The target is the rice protein Os07g0647600 (Oryza sativa subsp. japonica).

Target sequence: MSQTQCSKVVRGRGRNKRKWTADEDEELVKALCEVSLDPRFKVEGGGFKNCYSQGIENILAQRLPGRGIRSSPHVDSRLKVLKRKYYAIKDMLALPRFSWDGMRKMIQCEKELYDAHCKDHPRAKSLYGIPFPYFDTFDVIYGKDRTGREEEELSAPW

Starting nanobody, numbered sequentially along the chain: QVQLQESGGGLVQPGGSLRLSCAASGLIYSFKAASWYRQAPGKERELVATTDGSNTAAQYADSVKGRFTISRDNAKNTVSLQMNSLKPEDTAVYYCNLWRKTPRYSPDYWGQGTQVTVSS

Co-folded model of the target and the binder:
Amino acid sequence: MSQTQCSKVVRGRGRNKRKWTADEDEELVKALCEVSLDPRFKVEGGGFKNCYSQGIENILAQRLPGRGIRSSPHVDSRLKVLKRKYYAIKDMLALPRFSWDGMRKMIQCEKELYDAHCKDHPRAKSLYGIPFPYFDTFDVIYGKDRTGREEEELSAPW
Amino acid sequence: QVQLQESGGGLVQPGGSLRLSCAASGLIYSFKAASWYRQAPGKERELVATTDGSNTAAQYADSVKGRFTISRDNAKNTVSLQMNSLKPEDTAVYYCNLWRKTPRYSPDYWGQGTQVTVSS
């Protein structure tokens, strides 16, 4: 049929959320990194063309055959979840007495401060003591526009 | 290393105000966080307020929100705590703290404390 590229994929039940395994997440993030470096999926001024998740679907079909992972809704939805975790962690790392434990791949802070933060920031919930191994990869891909403070901190005496 | 000296404590009636000040012997801009903690007799030391290097992100204990304000002046090497609407349960020794994110050793530096007593 004539509708093949970035256009429609009809899901039978659009509200069912696919559960992602650890190996699927790992391959998704690798594919995201590869696409982020590919000029075919970039727009001028930065960012991604609307079809970048189709590129990810194609990579995952090769590396994880038979899983039925589609660009929409599966790749789009899962990347949204992972990006939200990344930004929640990034925001916490700008706060006083929060730091990143690079060995354990998790936030390090006093529990009371974390709990207080979560009262006003529900997207930060379920991150205390939980690894997010993709933080560095996401920081390379998404970190430059809104995180100049972190680059200043690395280059400043403090 | 930096030395911290608190001042401004004392005896005050309920509903009154005090301003605590913490003077540092060295430059404080290299510390990621400046904080006030307090310890009442028989209780564990607790965080009262903490702020970042530019005073853009402060956090407060629920018990003092809306009544206390932390501020940090890197040029003057001081940390302050404005305490309004004081209550008897605010009675404690208040400690100034500077926190440095460093992997080499303890990140915390502490003052000796200043007594705040709220009683009628």

All structures and changes in binding are computed predictions, unconfirmed by measurement.

Should we expect Thr50→Lys, at a binder CDR2 residue resting on target Pro96, to boost binding? No, expect a steep decline. The mutant has no reliable modelled position on the target, perhaps because a long, charged lysine fits poorly against the proline ring.

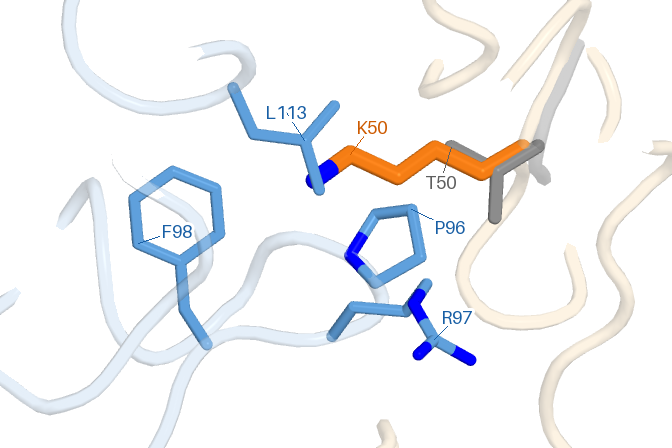
Thr50→Lys near target Pro96 and Arg97, with the old side chain gray, the new one orange and target residues blue. The close-ups each come from a single predicted structure, whose polar contacts are dashed; only those that persist from model to model count as bonds in the text.

Is Trp99→Leu, which shrinks a CDR3 side chain lying against target Arg97, bad news for binding? Yes, it is predicted to be very bad news. No convincing complex forms, suggesting that this design depends on the broad indole face meeting the arginine.

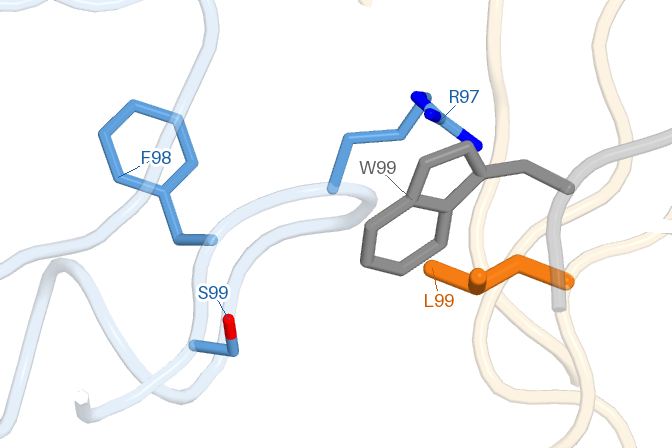
Trp99→Leu beside target Arg97, Phe98 and Ser99.

Binder Tyr29 touches target Pro157, and binder Asp52 touches target Pro96. What does Tyr29→His + Asp52→Glu do to affinity? It sharply reduces predicted affinity. The binding mode becomes uncertain, and neither replacement can be blamed alone.

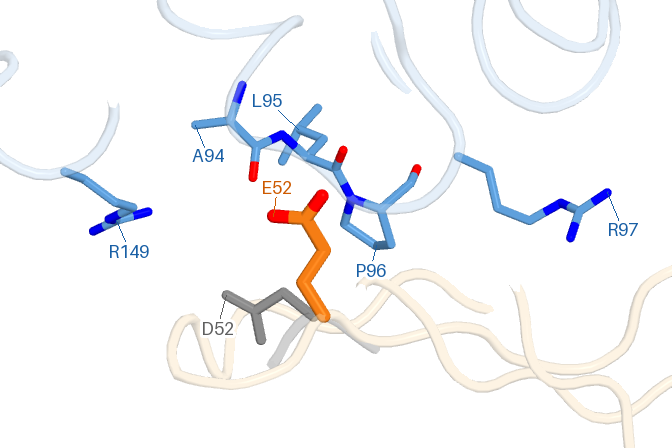
Asp52→Glu near target Ala94, Leu95 and Pro96.

Binder Ser30 grazes target Pro157 and Trp158, while binder Lys32 hydrogen-bonds to the backbone of target Leu93, Leu95 and Phe98. Should Ser30→Tyr + Lys32→Val boost binding? No, expect a large drop. No dependable pose emerges. Valine cannot donate those hydrogen bonds, a plausible cause, although the bulky tyrosine may contribute.

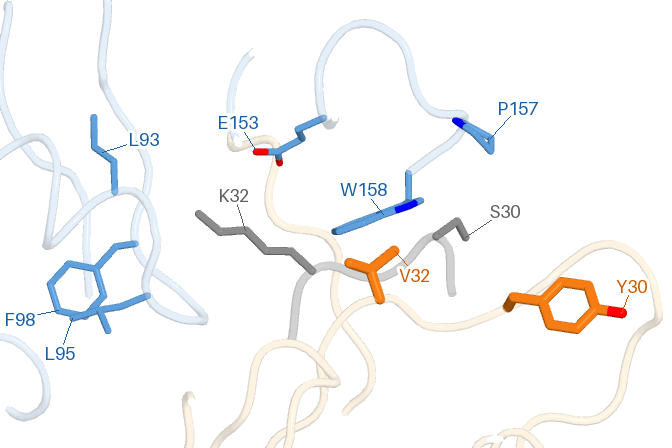
Ser30→Tyr + Lys32→Val with target Leu93, Leu95, Phe98, Pro157 and Trp158.

Is Ala33→Ser, at a CDR1 residue tucked against target Pro96, bad news? Yes, predicted binding falls a long way. The mutant cannot be placed with confidence, possibly because burying a hydroxyl against proline costs more than burying a methyl group.

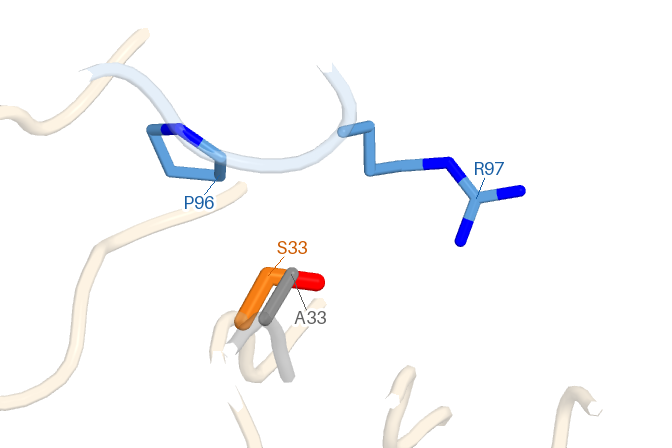
Ala33→Ser beside target Pro96 and Arg97.

What does Tyr29→Ser + Thr56→Ser do to affinity, given that the tyrosine leans on target Pro157 and the threonine has no lasting contact? It leaves predicted affinity about the same, so the starting design remains the incumbent, the best so far. Neither serine engages the target, which suggests the tyrosine contact is dispensable. Binder Lys32 loses its three backbone partners, but binder Lys101 takes over target Leu93 and Phe98, perhaps compensating.

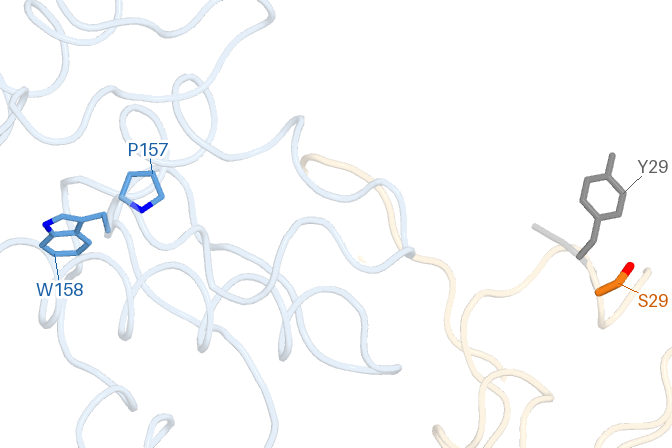
Tyr29→Ser near target Pro157 and Trp158.

Should we expect a boost from Lys101→Ala, which trims a CDR3 side chain resting on target Ser99? Yes, a boost is predicted, and this mutant becomes the incumbent. Alanine only brushes that serine, and the binder shifts position. Shedding a long, charged chain may let it settle better, though the contacts do not explain the gain.

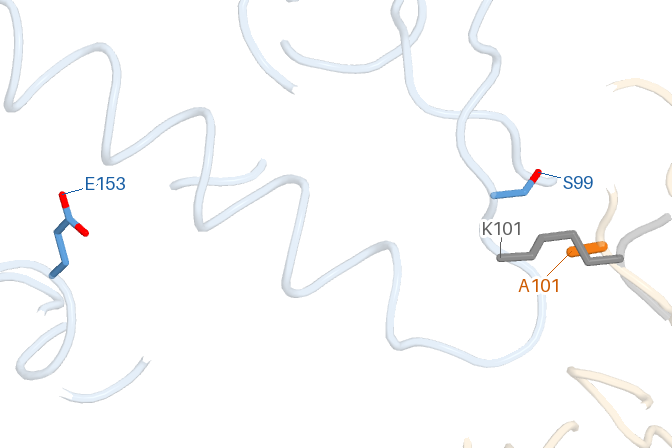
Lys101→Ala with target Ser99 and Glu153.

With binder Ala101 in place, is Trp99→Leu, removing the ring that meets target Arg97, bad news? Yes, a severe loss is predicted. Again there is no trustworthy pose, so this incumbent also seems to need the tryptophan.

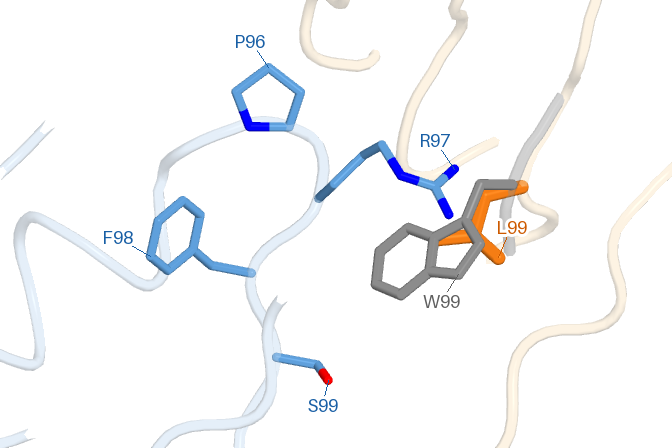
Trp99→Leu alongside target Pro96, Arg97, Phe98 and Ser99.

Binder Asp52 now just grazes target Pro96, binder Thr56 has no stable contact, and binder Trp99 covers target Arg97. What does Asp52→Asn + Thr56→Ser + Trp99→Leu do to affinity? It reduces predicted affinity. In a shifted pose, the asparagine bonds to the backbone of target Ala94 and rests on Pro96, while the leucine meets target Arg97. Binder Lys32 and Arg104 gain contacts with target Phe98 and Met103, respectively. The loss is milder than with leucine alone, possibly thanks to the new hydrogen bond.

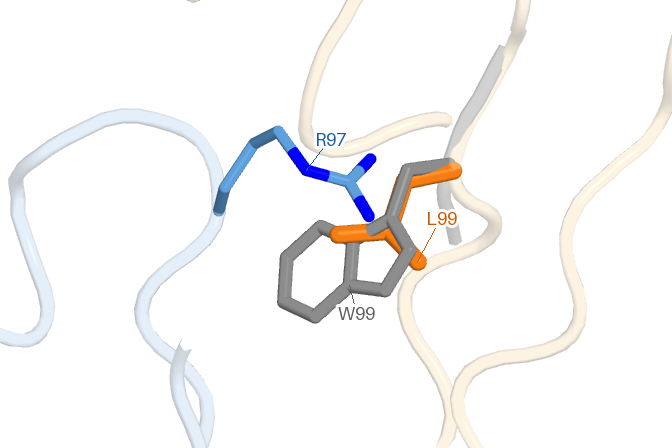
Trp99→Leu next to target Arg97.

Should Ala33→Asp, replacing the methyl group that meets target Pro96, strengthen binding? No, expect a heavy loss. The complex is no longer well defined, probably because a carboxylate is costly to strip of water in so close a contact.

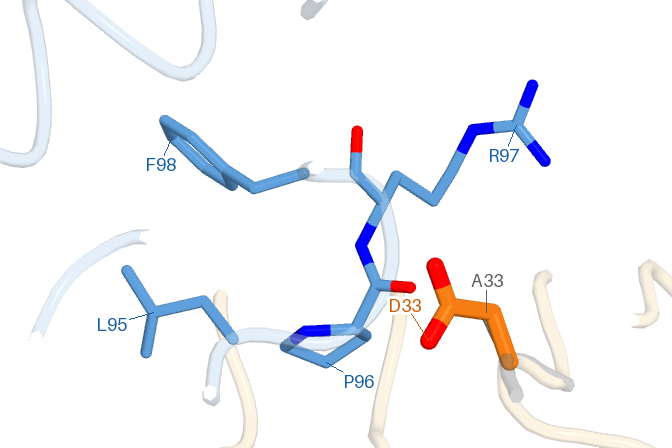
Ala33→Asp near target Leu95, Pro96 and Arg97.

Binder Asp52 and Ser106 lightly touch target Pro96 and Ser99, respectively, and binder Pro107 has no regular partner. Is Asp52→Asn + Ser106→Thr + Pro107→Lys bad news? No, the prediction is good news, and all three enter the incumbent. The asparagine again bonds to the backbone of target Ala94 and sits on Pro96, the threonine meets target Gln108, and the lysine stays free. Binder Ala57 also reaches target Leu95, and binder Trp99 reaches target Ser99. An amide can donate a hydrogen bond that aspartate cannot, which may help, but no replacement is isolated here.

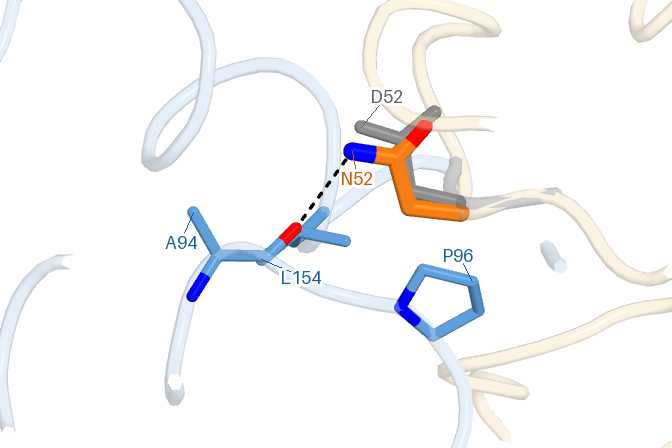
Asp52→Asn with target Ala94 and Pro96.

What does Trp99→Asp do to affinity, now that the ring spans target Arg97, Phe98 and Ser99? It greatly reduces predicted affinity, leaving no credible pose. Although aspartate could in principle pair with arginine, this position appears to need nonpolar surface.

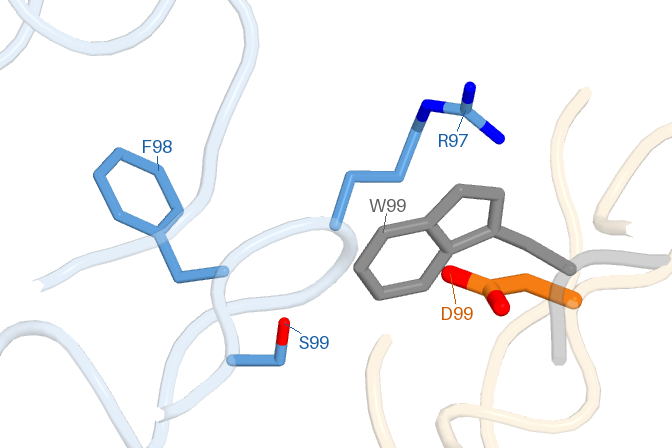
Trp99→Asp beside target Arg97, Phe98 and Ser99.

Binder Lys32 holds its three backbone partners and lies against target Phe98, while binder Trp99 covers target Arg97 to Ser99. Should Lys32→Ile + Trp99→Tyr boost binding? No, expect a steep decline. The binder shifts, with isoleucine only skimming target Pro96 to Ser99 and tyrosine keeping just Arg97. Binder Gln59 gains target Pro96, but contacts with target Leu95 and Trp158 disappear elsewhere. The lost lysine bonds are a likely cause, though the tyrosine may share the blame.

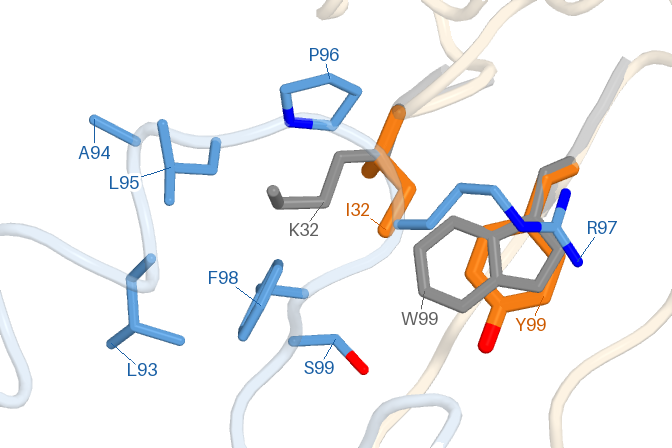
Lys32→Ile + Trp99→Tyr along target Leu93 to Ser99.

Is Ala33→Trp, where alanine nestles against target Pro96 and Arg97, bad news? Yes, it is predicted to be very bad. No reliable arrangement is found. Since serine and aspartate also fare poorly, the site probably suits only something small and nonpolar.

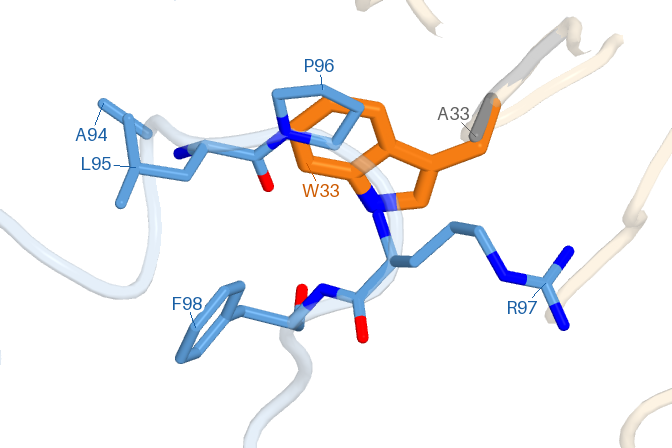
Ala33→Trp near target Pro96, Arg97 and Phe98.

What does Asp108→Glu, lengthening the CDR3 residue that forms a salt bridge with target Arg97, do to affinity? It lowers predicted affinity. The bridge survives, but binder Ala24 and Leu27 lose target Trp158, and binder Ala57 loses target Leu95. Accommodating the extra methylene may disturb the fit elsewhere.

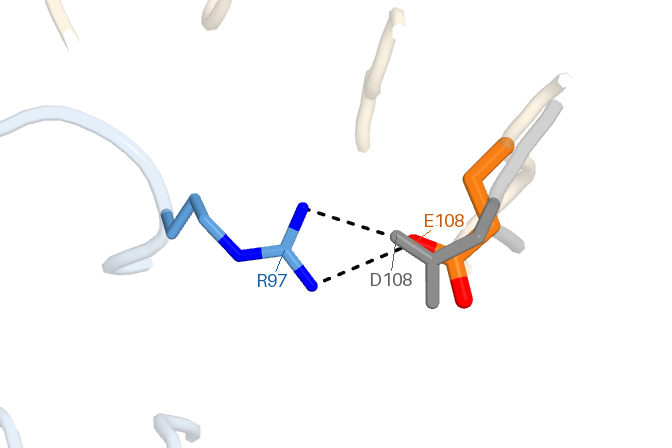
Asp108→Glu beside target Arg97.

Binder Tyr29 now only brushes target Pro157 and Trp158, and binder Trp99 still spans target Arg97 to Ser99. Should we expect Tyr29→Ser + Trp99→Leu to boost binding? Yes, a boost is predicted, and the mutant becomes the incumbent. The serine has no lasting contact, and the leucine rests on target Arg97. Binder Tyr37 gains a hydrogen bond to target Glu110. Binder Thr50 picks up target Arg97 as binder Ala33 loses it, and binder Ala24 and Leu27 release target Trp158. Leucine may be acceptable here because binder Asn52 adds an anchor, or because losing the tyrosine lets the interface resettle. Neither replacement earns the credit alone.

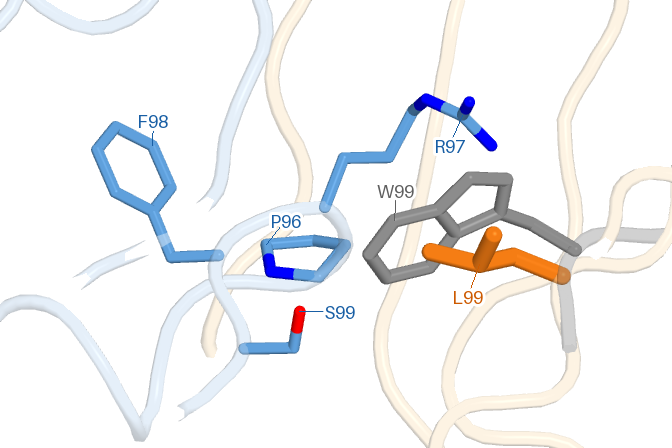
Trp99→Leu with target Pro96, Arg97, Phe98 and Ser99.

Binder Lys32 and Asn52 both bond to the target backbone and flank target Pro96, while binder Pro103 makes a backbone-to-backbone hydrogen bond with target Gly102. Is Lys32→Ile + Asn52→Arg + Pro103→Thr bad news? Yes, predicted binding is far weaker. No convincing pose remains, plausibly because two side chains that grip the target backbone are replaced together, though the three effects cannot be separated.

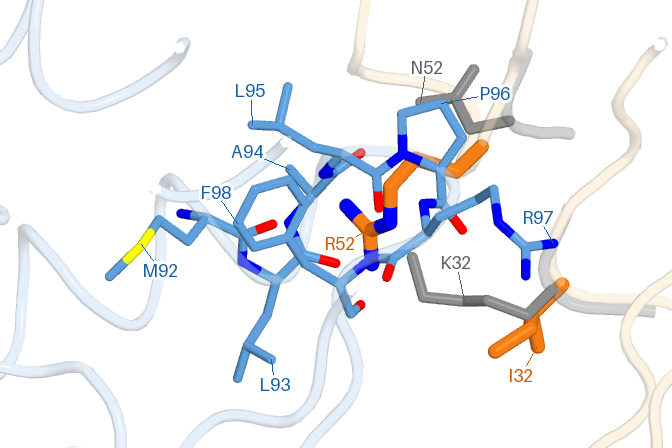
Lys32→Ile + Asn52→Arg along target Met92 to Phe98.

The best design overall carries Tyr29→Ser + Asp52→Asn + Trp99→Leu + Lys101→Ala + Ser106→Thr + Pro107→Lys. It is predicted to bind far better than the start, with moderate confidence in the modelled interface.

Final sequence: QVQLQESGGGLVQPGGSLRLSCAASGLISSFKAASWYRQAPGKERELVATTNGSNTAAQYADSVKGRFTISRDNAKNTVSLQMNSLKPEDTAVYYCNLLRATPRYTKDYWGQGTQVTVSS

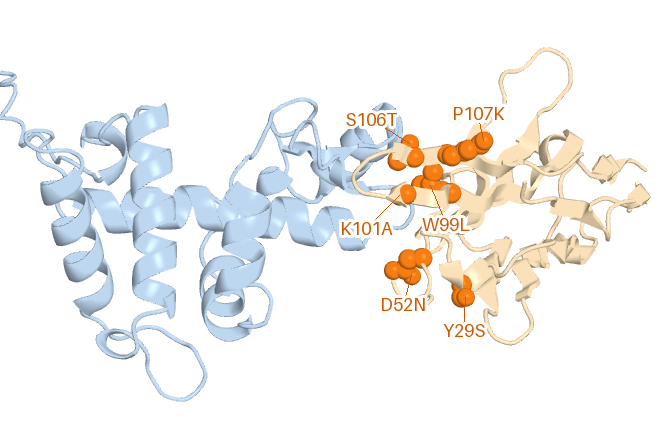
The final complex, with the target pale blue, the binder pale orange and side chains that differ from the start as orange spheres.

The predictions favor a binder that surrounds the target loop at Pro96 and Arg97 and offers hydrogen-bond donors to the nearby backbone. Binder Lys32 serves target Leu93, Leu95 and Phe98, and binder Asn52 serves target Ala94. Compact side chains, binder Ala33 and Thr50, fit against the proline. Target Arg97 takes a salt bridge from the binder's short Asp108, hydrogen bonds from its Tyr37 and Asn97, and nonpolar cover from its Leu47 and Leu99. Binder Tyr37, Leu47 and Pro103 extend the interface to target Glu110, Leu113 and Gly102, respectively.

On the binder, the predictions also favor alanine over lysine at 101. They disfavor polar or bulky residues at 33, lysine at 50, aspartate at 99, glutamate at 108, and combinations that put valine or isoleucine at 32. Position 99 appears to need a hydrophobic side chain whose size depends on the rest of the design, since leucine is favored only alongside other replacements.